# Reading an Interface: A Minibinder Against a HIT Family Protein

The target is a HIT family protein from Actinomycetes, a member of a family named for its histidine triad motif. The binder is a 72-residue helical minibinder. Poses and outcomes alike are computed, not measured, so experiments could tell a different story.

Target sequence: MDTRDRDNDCPFDAEAIRSSEFAGTDHFAAIYNVAPIVPGHSLVVPREHLTSLLDLDPSRQAGFFGFARHVTRFLLAEFSATGFDWIIQDGQDAGQTVCHLHLHVIPRWKGDLPEPGDWYTRLRLPLGETGNGPVDSRARTRLSEEKLQTVVTTLAGRIRAWAS

Starting binder sequence: MSEETKKKIFKEFDEIFKKHGIDVKEAFKKHNGDISAIGQELYKILKENGEEIDLAYLYTYLHLLKEAEEKQ

Predicted complex (target, then binder):
């Protein structure tokens, strides 16, 4: 979750991953985004703290993207989405602000954003509880912890049933 | 999920649907119980009426509603 409530700098420590995780393997987790840019916006992360995709052990690379593909197929089915974006912002100059490798998995459908490419601008918006008021529709709304837990619990059950 | 949490979710959506005159039972009938189709339609309607509801949260409600009916 957010490291501002904890003693370490990485928001994807083991406890945070576990609390938001709806699917996982021994090495990777799929977590629901607390401030999704569109519904279903999820993250696939290594459980190990790694900053860059380039630091991921080559022996685990196929597992990482295979798991991401599995999660993506589920999200498309569950949300009746017709497309998706995979995004990794690797490095500060690419816009990485969280120093833990995370692959954004964003389900897409017609009319989800004003323009198909608006995902980029929406990822840069500040996380919202702010006075970005009614006239600034670009601010991202945070799910309450309670709502996030209900979503995560439901998605966890759904993906298990879907995969079996 | 606790019964208290389920009641809170049901209450939240009952209030939202009443506010906007949305008949969830009619949506179930229209889509023959297809949660994915129901959710997409209701999400569009809620968005058009200014409600900031996450579709995953709406699906949570719809699945809980279907489960509650199956236990009857």
């Amino acid at each position: 979750m957010d490291t501002r409530d904890r003693d370490n700098d990485c928001p994807f420590d083991a406890e945070a991953i576990r609390s938001s995780e709806f699917a996982g393997t021994d090495h990777f987790a799929a977590i629901y985004n607390v401030a999704p840019i569109v519904p279903g916006h999820s993250l696939v992360v290594p459980r190990e703290h790694l900053t860059s995709l380039l630091d991921l052990d080559p022996s685990r690379q196929a597992g990482f993207f295979g798991f991401a593909r599995h999660v993506t197929r589920f999200l498309l089915a569950e949300f009746s989405a017709t497309g998706f974006d995979w995004i990794i912002q690797d490095g500060q100059d690419a816009g990485q602000t969280v120093c833990h490798l995370h692959l954004h998995v964003i389900p897409r459908w017609k009319g989800d954003l004003p323009e198909p490419g608006d995902w980029y601008t929406r990822l840069r918006l500040p996380l919202g509880e702010t006075g970005n008021g009614p006239v600034d529709s670009r601010a991202r709304t945070r799910l309450s912890e309670e709502k996030l837990q209900t979503v995560v619990t439901t998605l966890a059950g759904r993906i298990r049933a879907w995969a079996s | 999920m606790s019964e208290e949490t389920k009641k809170k979710i049901f209450k939240e959506f009952d209030e939202i649907f009443k506010k906007h005159g949305i008949d969830v039972k009619e949506a179930f009938k229209k889509h023959n119980g297809d949660i994915s189709a129901i959710g997409q339609e209701l999400y569009k309607i809620l968005k058009e009426n200014g409600e900031e509801i996450d579709l995953a949260y709406l699906y949570t409600y719809l699945h809980l509603l279907k489960e509650a009916e199956e236990k009857q």

In the starting pose, the binder lays parts of helices 1, 3 and 4 against the target. On helix 1, binder Lys8 and Glu12 form salt bridges with target Glu146 and Lys147, while binder Ile9 rests on target Thr150. On helix 3, the side chains of binder Ser36 and Gln40 hydrogen-bond to the backbone of target Glu78 and Phe79, and binder Tyr43 sits against target Pro39. Binder Asp54, in the loop before helix 4, hydrogen-bonds to target Tyr32. Helix 4 supplies a longer stripe: Leu55, Ala56, Tyr57, Tyr59, Thr60 and His63 all touch the target.

Each mutant below is made from the current lead, which at first is this starting design.

## Y43V and L55I

Claim: the mutant carrying Y43V and L55I is a better binder than the current lead. Agree or disagree?

Prediction: Disagree; it is expected to bind worse, and the lead stays. In the lead, binder Tyr43 lies against target Pro39, and binder Leu55 touches target Pro39 and Phe79. The model finds no reliable pose for either replacement. Losing the aromatic ring at 43 may matter, but the two mutations are not separated here.

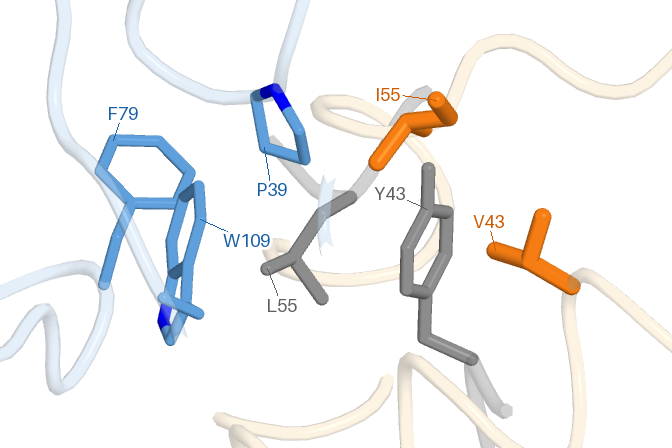
Close-up of Y43V and L55I, with the old side chains in gray, the new ones in orange and target residues Pro39, Phe79 and Trp109 in blue. In every panel, a dashed line is a polar contact in that particular model; some don't hold up in repeat predictions, and the text doesn't count them.

## H63Y

I only have budget for mutants that improve binding. Does H63Y qualify?

Prediction: It qualifies; binding is expected to go up, and H63Y joins the current lead. Binder His63, on helix 4, touches only target Arg158. Tyr63 still does, and adds contact with target Thr154 and hydrogen bonds to target Glu78 and Arg158. A likely reason is that tyrosine pairs a broad ring with a polar hydroxyl, which suits this mixed patch.

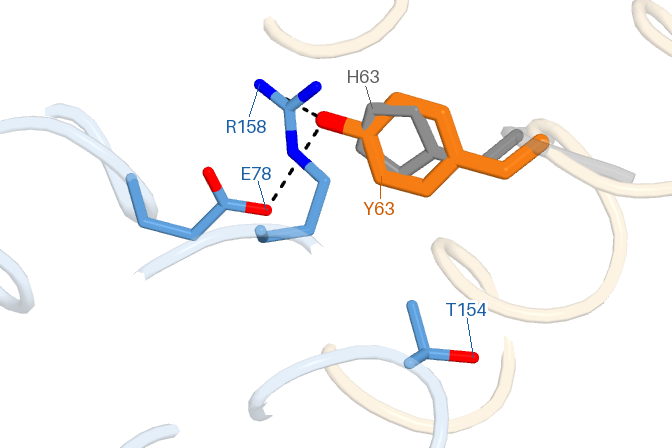
Close-up of H63Y with target residues Glu78, Thr154 and Arg158.

## A56Q

Does the A56Q mutant bind the target less well than the current lead?

Prediction: Yes, far less well, so the lead is unchanged. Binder Ala56, on helix 4, nestles among target Tyr32, Phe79 and Val151. Glutamine has no dependable modelled pose there. It is larger and polar, which probably sits badly in a snug, mostly apolar spot.

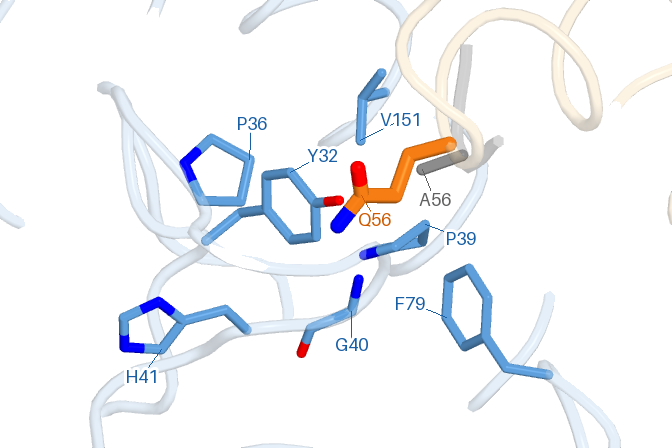
Close-up of A56Q, laid onto the earlier design's pose, with target residues including Tyr32, Phe79 and Val151.

## Y57F

Is Y57F expected to increase the affinity of the binder for the target?

Prediction: No; a large decrease is expected, and Tyr57 stays. This binder residue, on helix 4, touches target Lys147 and Val151. The mutation removes only a hydroxyl, yet the model no longer places the side chain with confidence. The loss of that polar group may be to blame, though the lead's contacts show no hydrogen bond that would prove it.

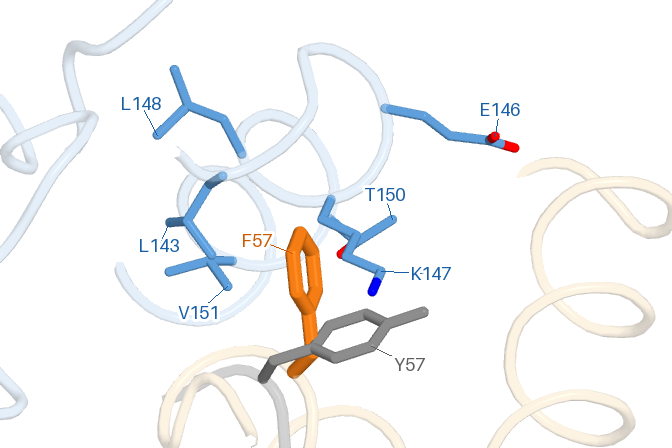
Close-up of Y57F, laid onto the earlier design's pose, with target residues including Lys147, Thr150 and Val151.

## Y43R

How is the thermodynamic favourability of binding affected by Y43R?

Prediction: It goes down, by a large margin, and the lead holds. Binder Tyr43, on helix 3, offers its ring to target Pro39. Arginine gets no trustworthy pose in its place. The inference is that a flexible, charged chain is a poor substitute for an aromatic ring beside proline.

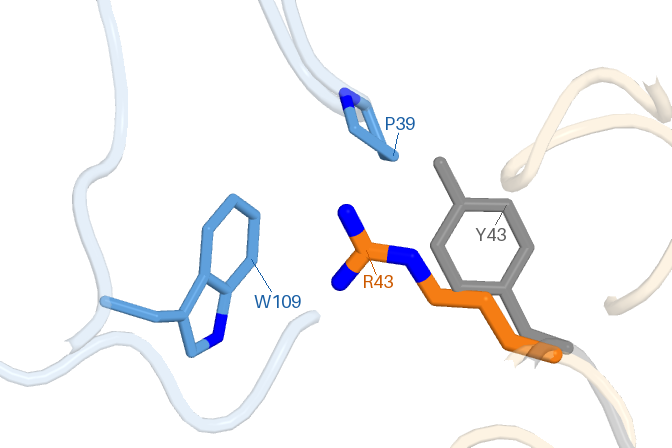
Close-up of Y43R, laid onto the earlier design's pose, with target residues Pro39 and Trp109.

## I9V and Y57F

Statement: I9V together with Y57F would impair recognition of the target. True?

Prediction: True, recognition would be badly impaired, and neither mutation is kept. Binder Ile9, on helix 1, rests on target Thr150; the shorter Val9 makes only slight contact. Phe57 keeps target Lys147 and Val151 and even gains Thr150, so the contacts do not explain its part in the drop. Y57F alone is already predicted to be costly, which leaves the effect of I9V unknown.

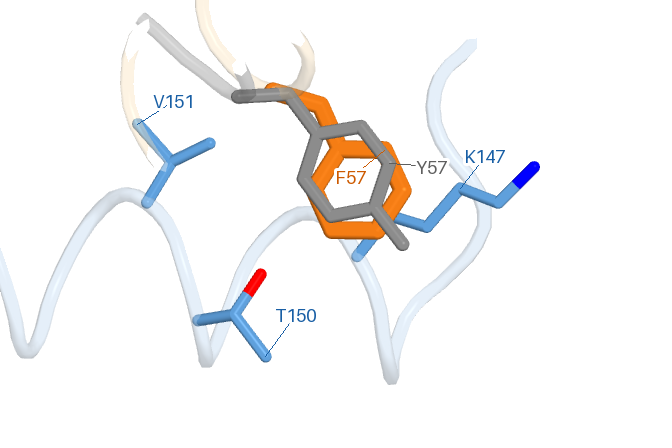
Close-up of Y57F in this double mutant, with target residues Lys147, Thr150 and Val151.

## D54R

Claim: the D54R mutant is a better binder than the current lead. Agree or disagree?

Prediction: Disagree; it is expected to bind far worse, and Asp54 remains. This binder loop residue hydrogen-bonds to target Tyr32 and lies against it. Arg54 has no secure modelled position. Swapping a short acid for a long, positively charged chain probably suits this site poorly.

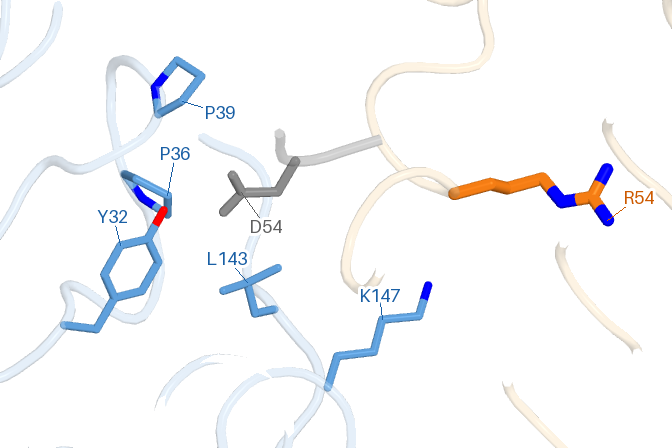
Close-up of D54R, laid onto the earlier design's pose, with target residues including Tyr32, Pro39 and Leu143.

## T60Y and Y63K

I only have budget for mutants that improve binding. Does the pair T60Y and Y63K qualify?

Prediction: It doesn't; binding is expected to go down sharply, and the lead stands. Binder Thr60 touches target Thr150 and Thr154 and hydrogen-bonds to Thr154. One helical turn on, binder Tyr63 engages target Glu78, Thr154 and Arg158. Neither new side chain is placed reliably. Lysine brings positive charge near target Arg158, a possible cause, but the pair cannot be untangled.

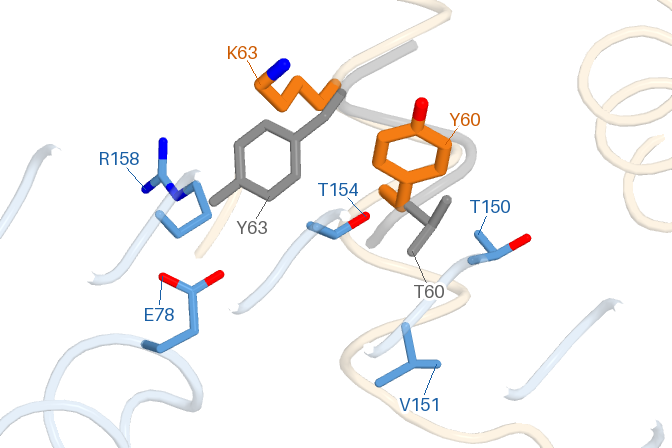
Close-up of T60Y and Y63K with target residues Glu78, Thr150, Val151, Thr154 and Arg158.

## K8E

Does the K8E mutant bind the target less well than the current lead?

Prediction: Yes, far less well, and Lys8 is retained. On helix 1, this binder lysine forms a salt bridge with target Glu146. Glu8 keeps no stable contact with the target. The likely reason is simple: attraction between opposite charges becomes repulsion between like ones.

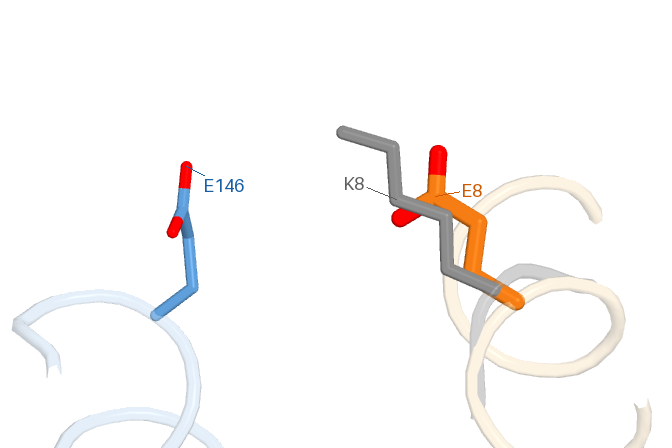
Close-up of K8E with target residue Glu146.

## Y59L

Is Y59L expected to increase the affinity of the binder for the target?

Prediction: Yes, a large increase is expected, and Y59L enters the current lead. Binder Tyr59, on helix 4, touches target Phe79; Leu59 touches both Phe79 and Glu78. Elsewhere, binder Ser36 now hydrogen-bonds to the backbone of target Ala77 and Glu78, and binder Gln40 reaches target Trp109, while binder Met1 and Ile9 lose target Thr150. A compact, apolar side chain may simply fit better against Phe79, though these contacts hardly account for so large a gain.

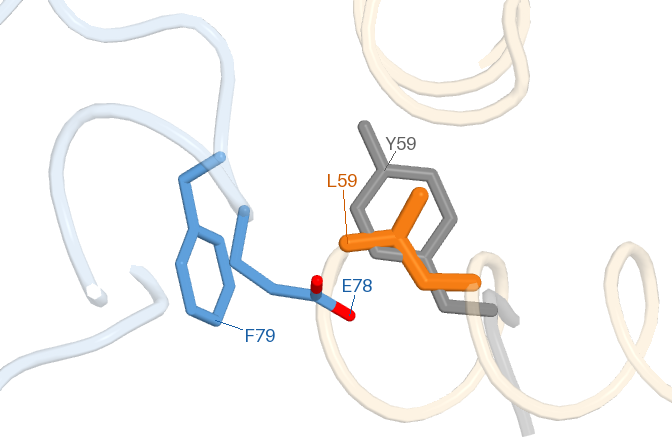
Close-up of Y59L with target residues Glu78 and Phe79.

## T60I

How is the thermodynamic favourability of binding affected by T60I?

Prediction: It goes down, by a large margin, and Thr60 stays. The binder's Ile60 still touches target Thr150 and Thr154 and adds Val151, but the hydrogen bond to Thr154 is gone, and binder Ala56 loses target Tyr32. More contact is not a better fit here: the extra bulk may disturb the neighbouring packing.

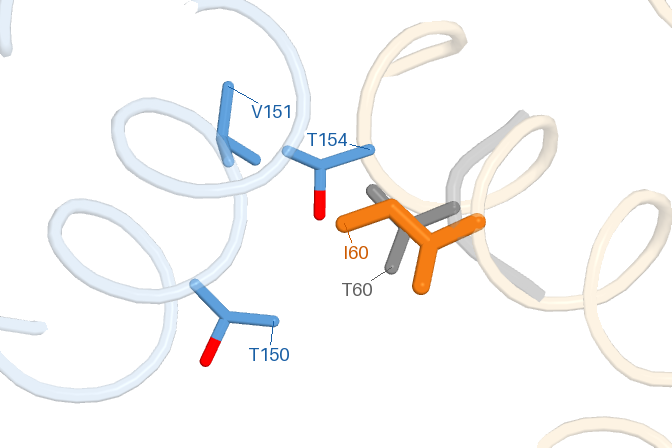
Close-up of T60I with target residues Thr150, Val151 and Thr154.

## T5G and Q40G

Statement: T5G together with Q40G would impair recognition of the target. True?

Prediction: True, recognition would be severely impaired, and the lead is untouched. Binder Thr5, on helix 1, makes only marginal contact with target Glu146 and Thr150. Binder Gln40, on helix 3, does more: it hydrogen-bonds to the backbone of target Phe79 and touches Trp109. Glycine has no side chain to do either, a plausible reason for the drop, although the mutations come together and their shares are unknown.

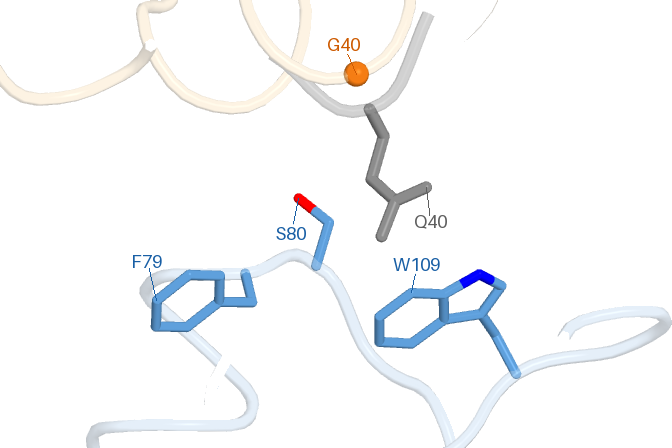
Close-up of Q40G with target residues Phe79, Ser80 and Trp109.

## K8R and S36D

Claim: the mutant carrying K8R and S36D is a better binder than the current lead. Agree or disagree?

Prediction: Disagree; it is expected to bind far worse, and both original residues stay. Binder Lys8 pairs with target Glu146, and binder Ser36 hydrogen-bonds to the backbone of target Ala77 and Glu78. Neither replacement has a convincing pose. K8R keeps the positive charge, whereas S36D puts a negative one near target Glu78, so S36D is the likelier culprit, but nothing here isolates it.

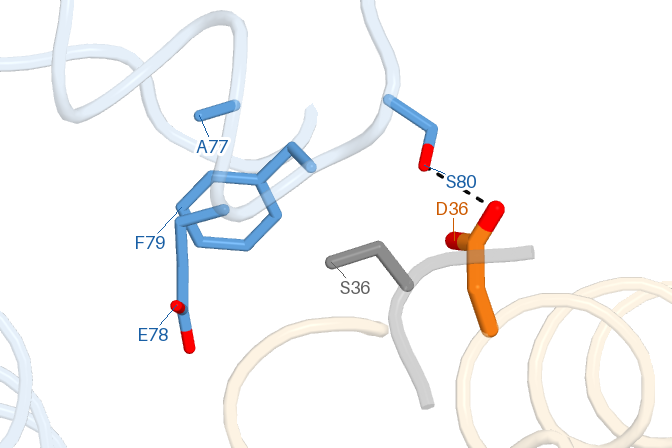
Close-up of S36D with target residues Ala77, Glu78, Phe79 and Ser80.

## D54W and T60A

I only have budget for mutants that improve binding. Does the pair D54W and T60A qualify?

Prediction: It qualifies; binding is expected to go up, and both mutations are carried forward. Binder Asp54 gives up its hydrogen bond to target Tyr32, but Trp54 spreads over target Pro36 and the stretches Asn132 to Pro134 and Thr141 to Leu143. Its side chain also hydrogen-bonds to the backbone of Gly131, and its backbone to that of Asn132. Binder Ala60 still touches target Thr150 and Thr154, without the old hydrogen bond. The large aromatic surface of tryptophan is the probable source of the gain, though the pair was not split.

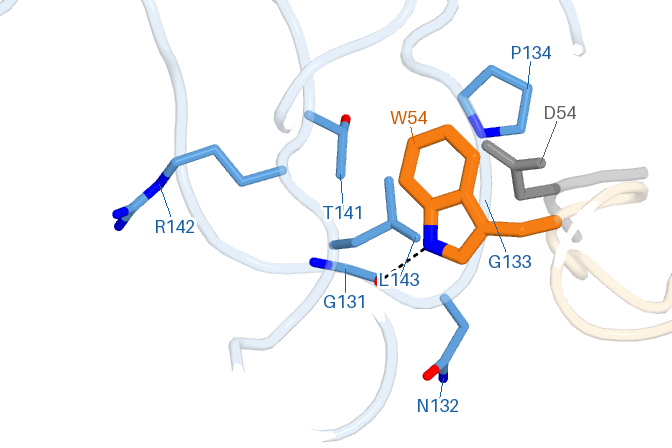
Close-up of D54W with target residues Gly131, Asn132, Gly133, Pro134, Thr141, Arg142 and Leu143.

## A60K

Does the A60K mutant bind the target less well than the current lead?

Prediction: Yes, far less well, so Ala60 stays. This small binder residue fits against target Thr150 and Thr154. Lys60 cannot be placed with confidence. A long, charged chain is probably too big and too polar for such a close contact.

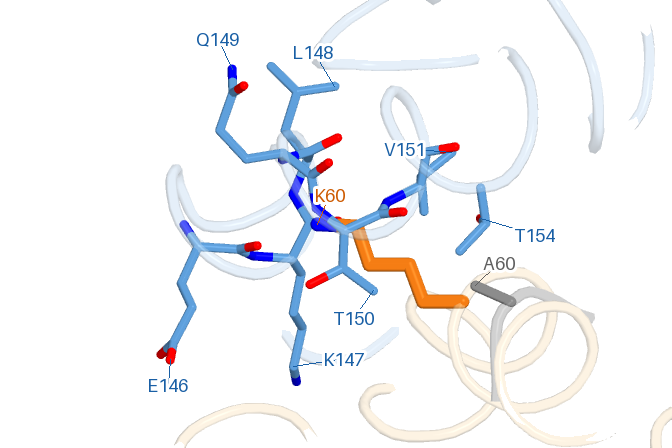
Close-up of A60K, laid onto the earlier design's pose, with target residues including Thr150, Val151 and Thr154.

## A37K and A56G

Is the pair A37K and A56G expected to increase the affinity of the binder for the target?

Prediction: No; a large decrease is expected, and the lead is kept. Binder Ala37, on helix 3, only grazes target Ser80, while binder Ala56 touches target Tyr32, Phe79 and Val151. Neither new residue has a dependable pose. Glycine removes the methyl group that fills this spot, a possible reason, but A37K may contribute too.

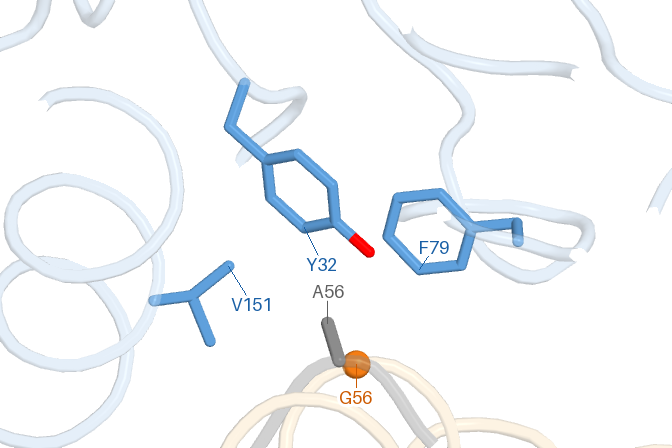
Close-up of A56G with target residues Tyr32, Phe79 and Val151.

## The final design

The overall best is the starting design plus H63Y, Y59L, D54W and T60A. It is predicted to bind far better than the start, in a pose the model holds with confidence.

Final binder sequence: MSEETKKKIFKEFDEIFKKHGIDVKEAFKKHNGDISAIGQELYKILKENGEEIWLAYLLAYLYLLKEAEEKQ

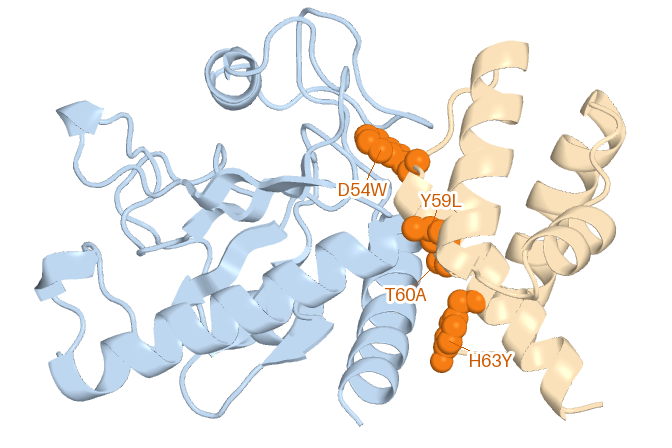
The whole final complex, with the target in pale blue, the binder in pale orange and the side chains that differ from the start as orange spheres.

## What this target wants from a binder

The predictions favor a helix 4 that is closely matched to the target. Position 56 wants alanine: glutamine alone is predicted to be costly, and glycine fails in a pair. Position 57 wants tyrosine, since even phenylalanine is disfavored. Position 59 prefers leucine to tyrosine against target Phe79. Position 60 should stay small, because isoleucine and lysine each fare badly alone, while alanine is accepted alongside D54W. Position 63 prefers tyrosine to histidine, near target Glu78, Thr154 and Arg158.

In the loop, position 54 appears to reward a broad aromatic residue that can cover target residues 131 to 134 and 141 to 143, with the caveat that tryptophan arrived together with T60A. Arginine there is disfavored.

On helix 1, position 8 needs a positive charge facing target Glu146; whether arginine could serve is unresolved. On helix 3, tyrosine at 43 is favored over arginine, and probably over valine. Ser36 and Gln40 look worth keeping for their hydrogen bonds to the target's backbone, although they were changed only in pairs.

What to avoid follows from this: like charges facing each other, long or charged side chains where a small residue fits closely, and the assumption that more contacts always mean stronger predicted binding.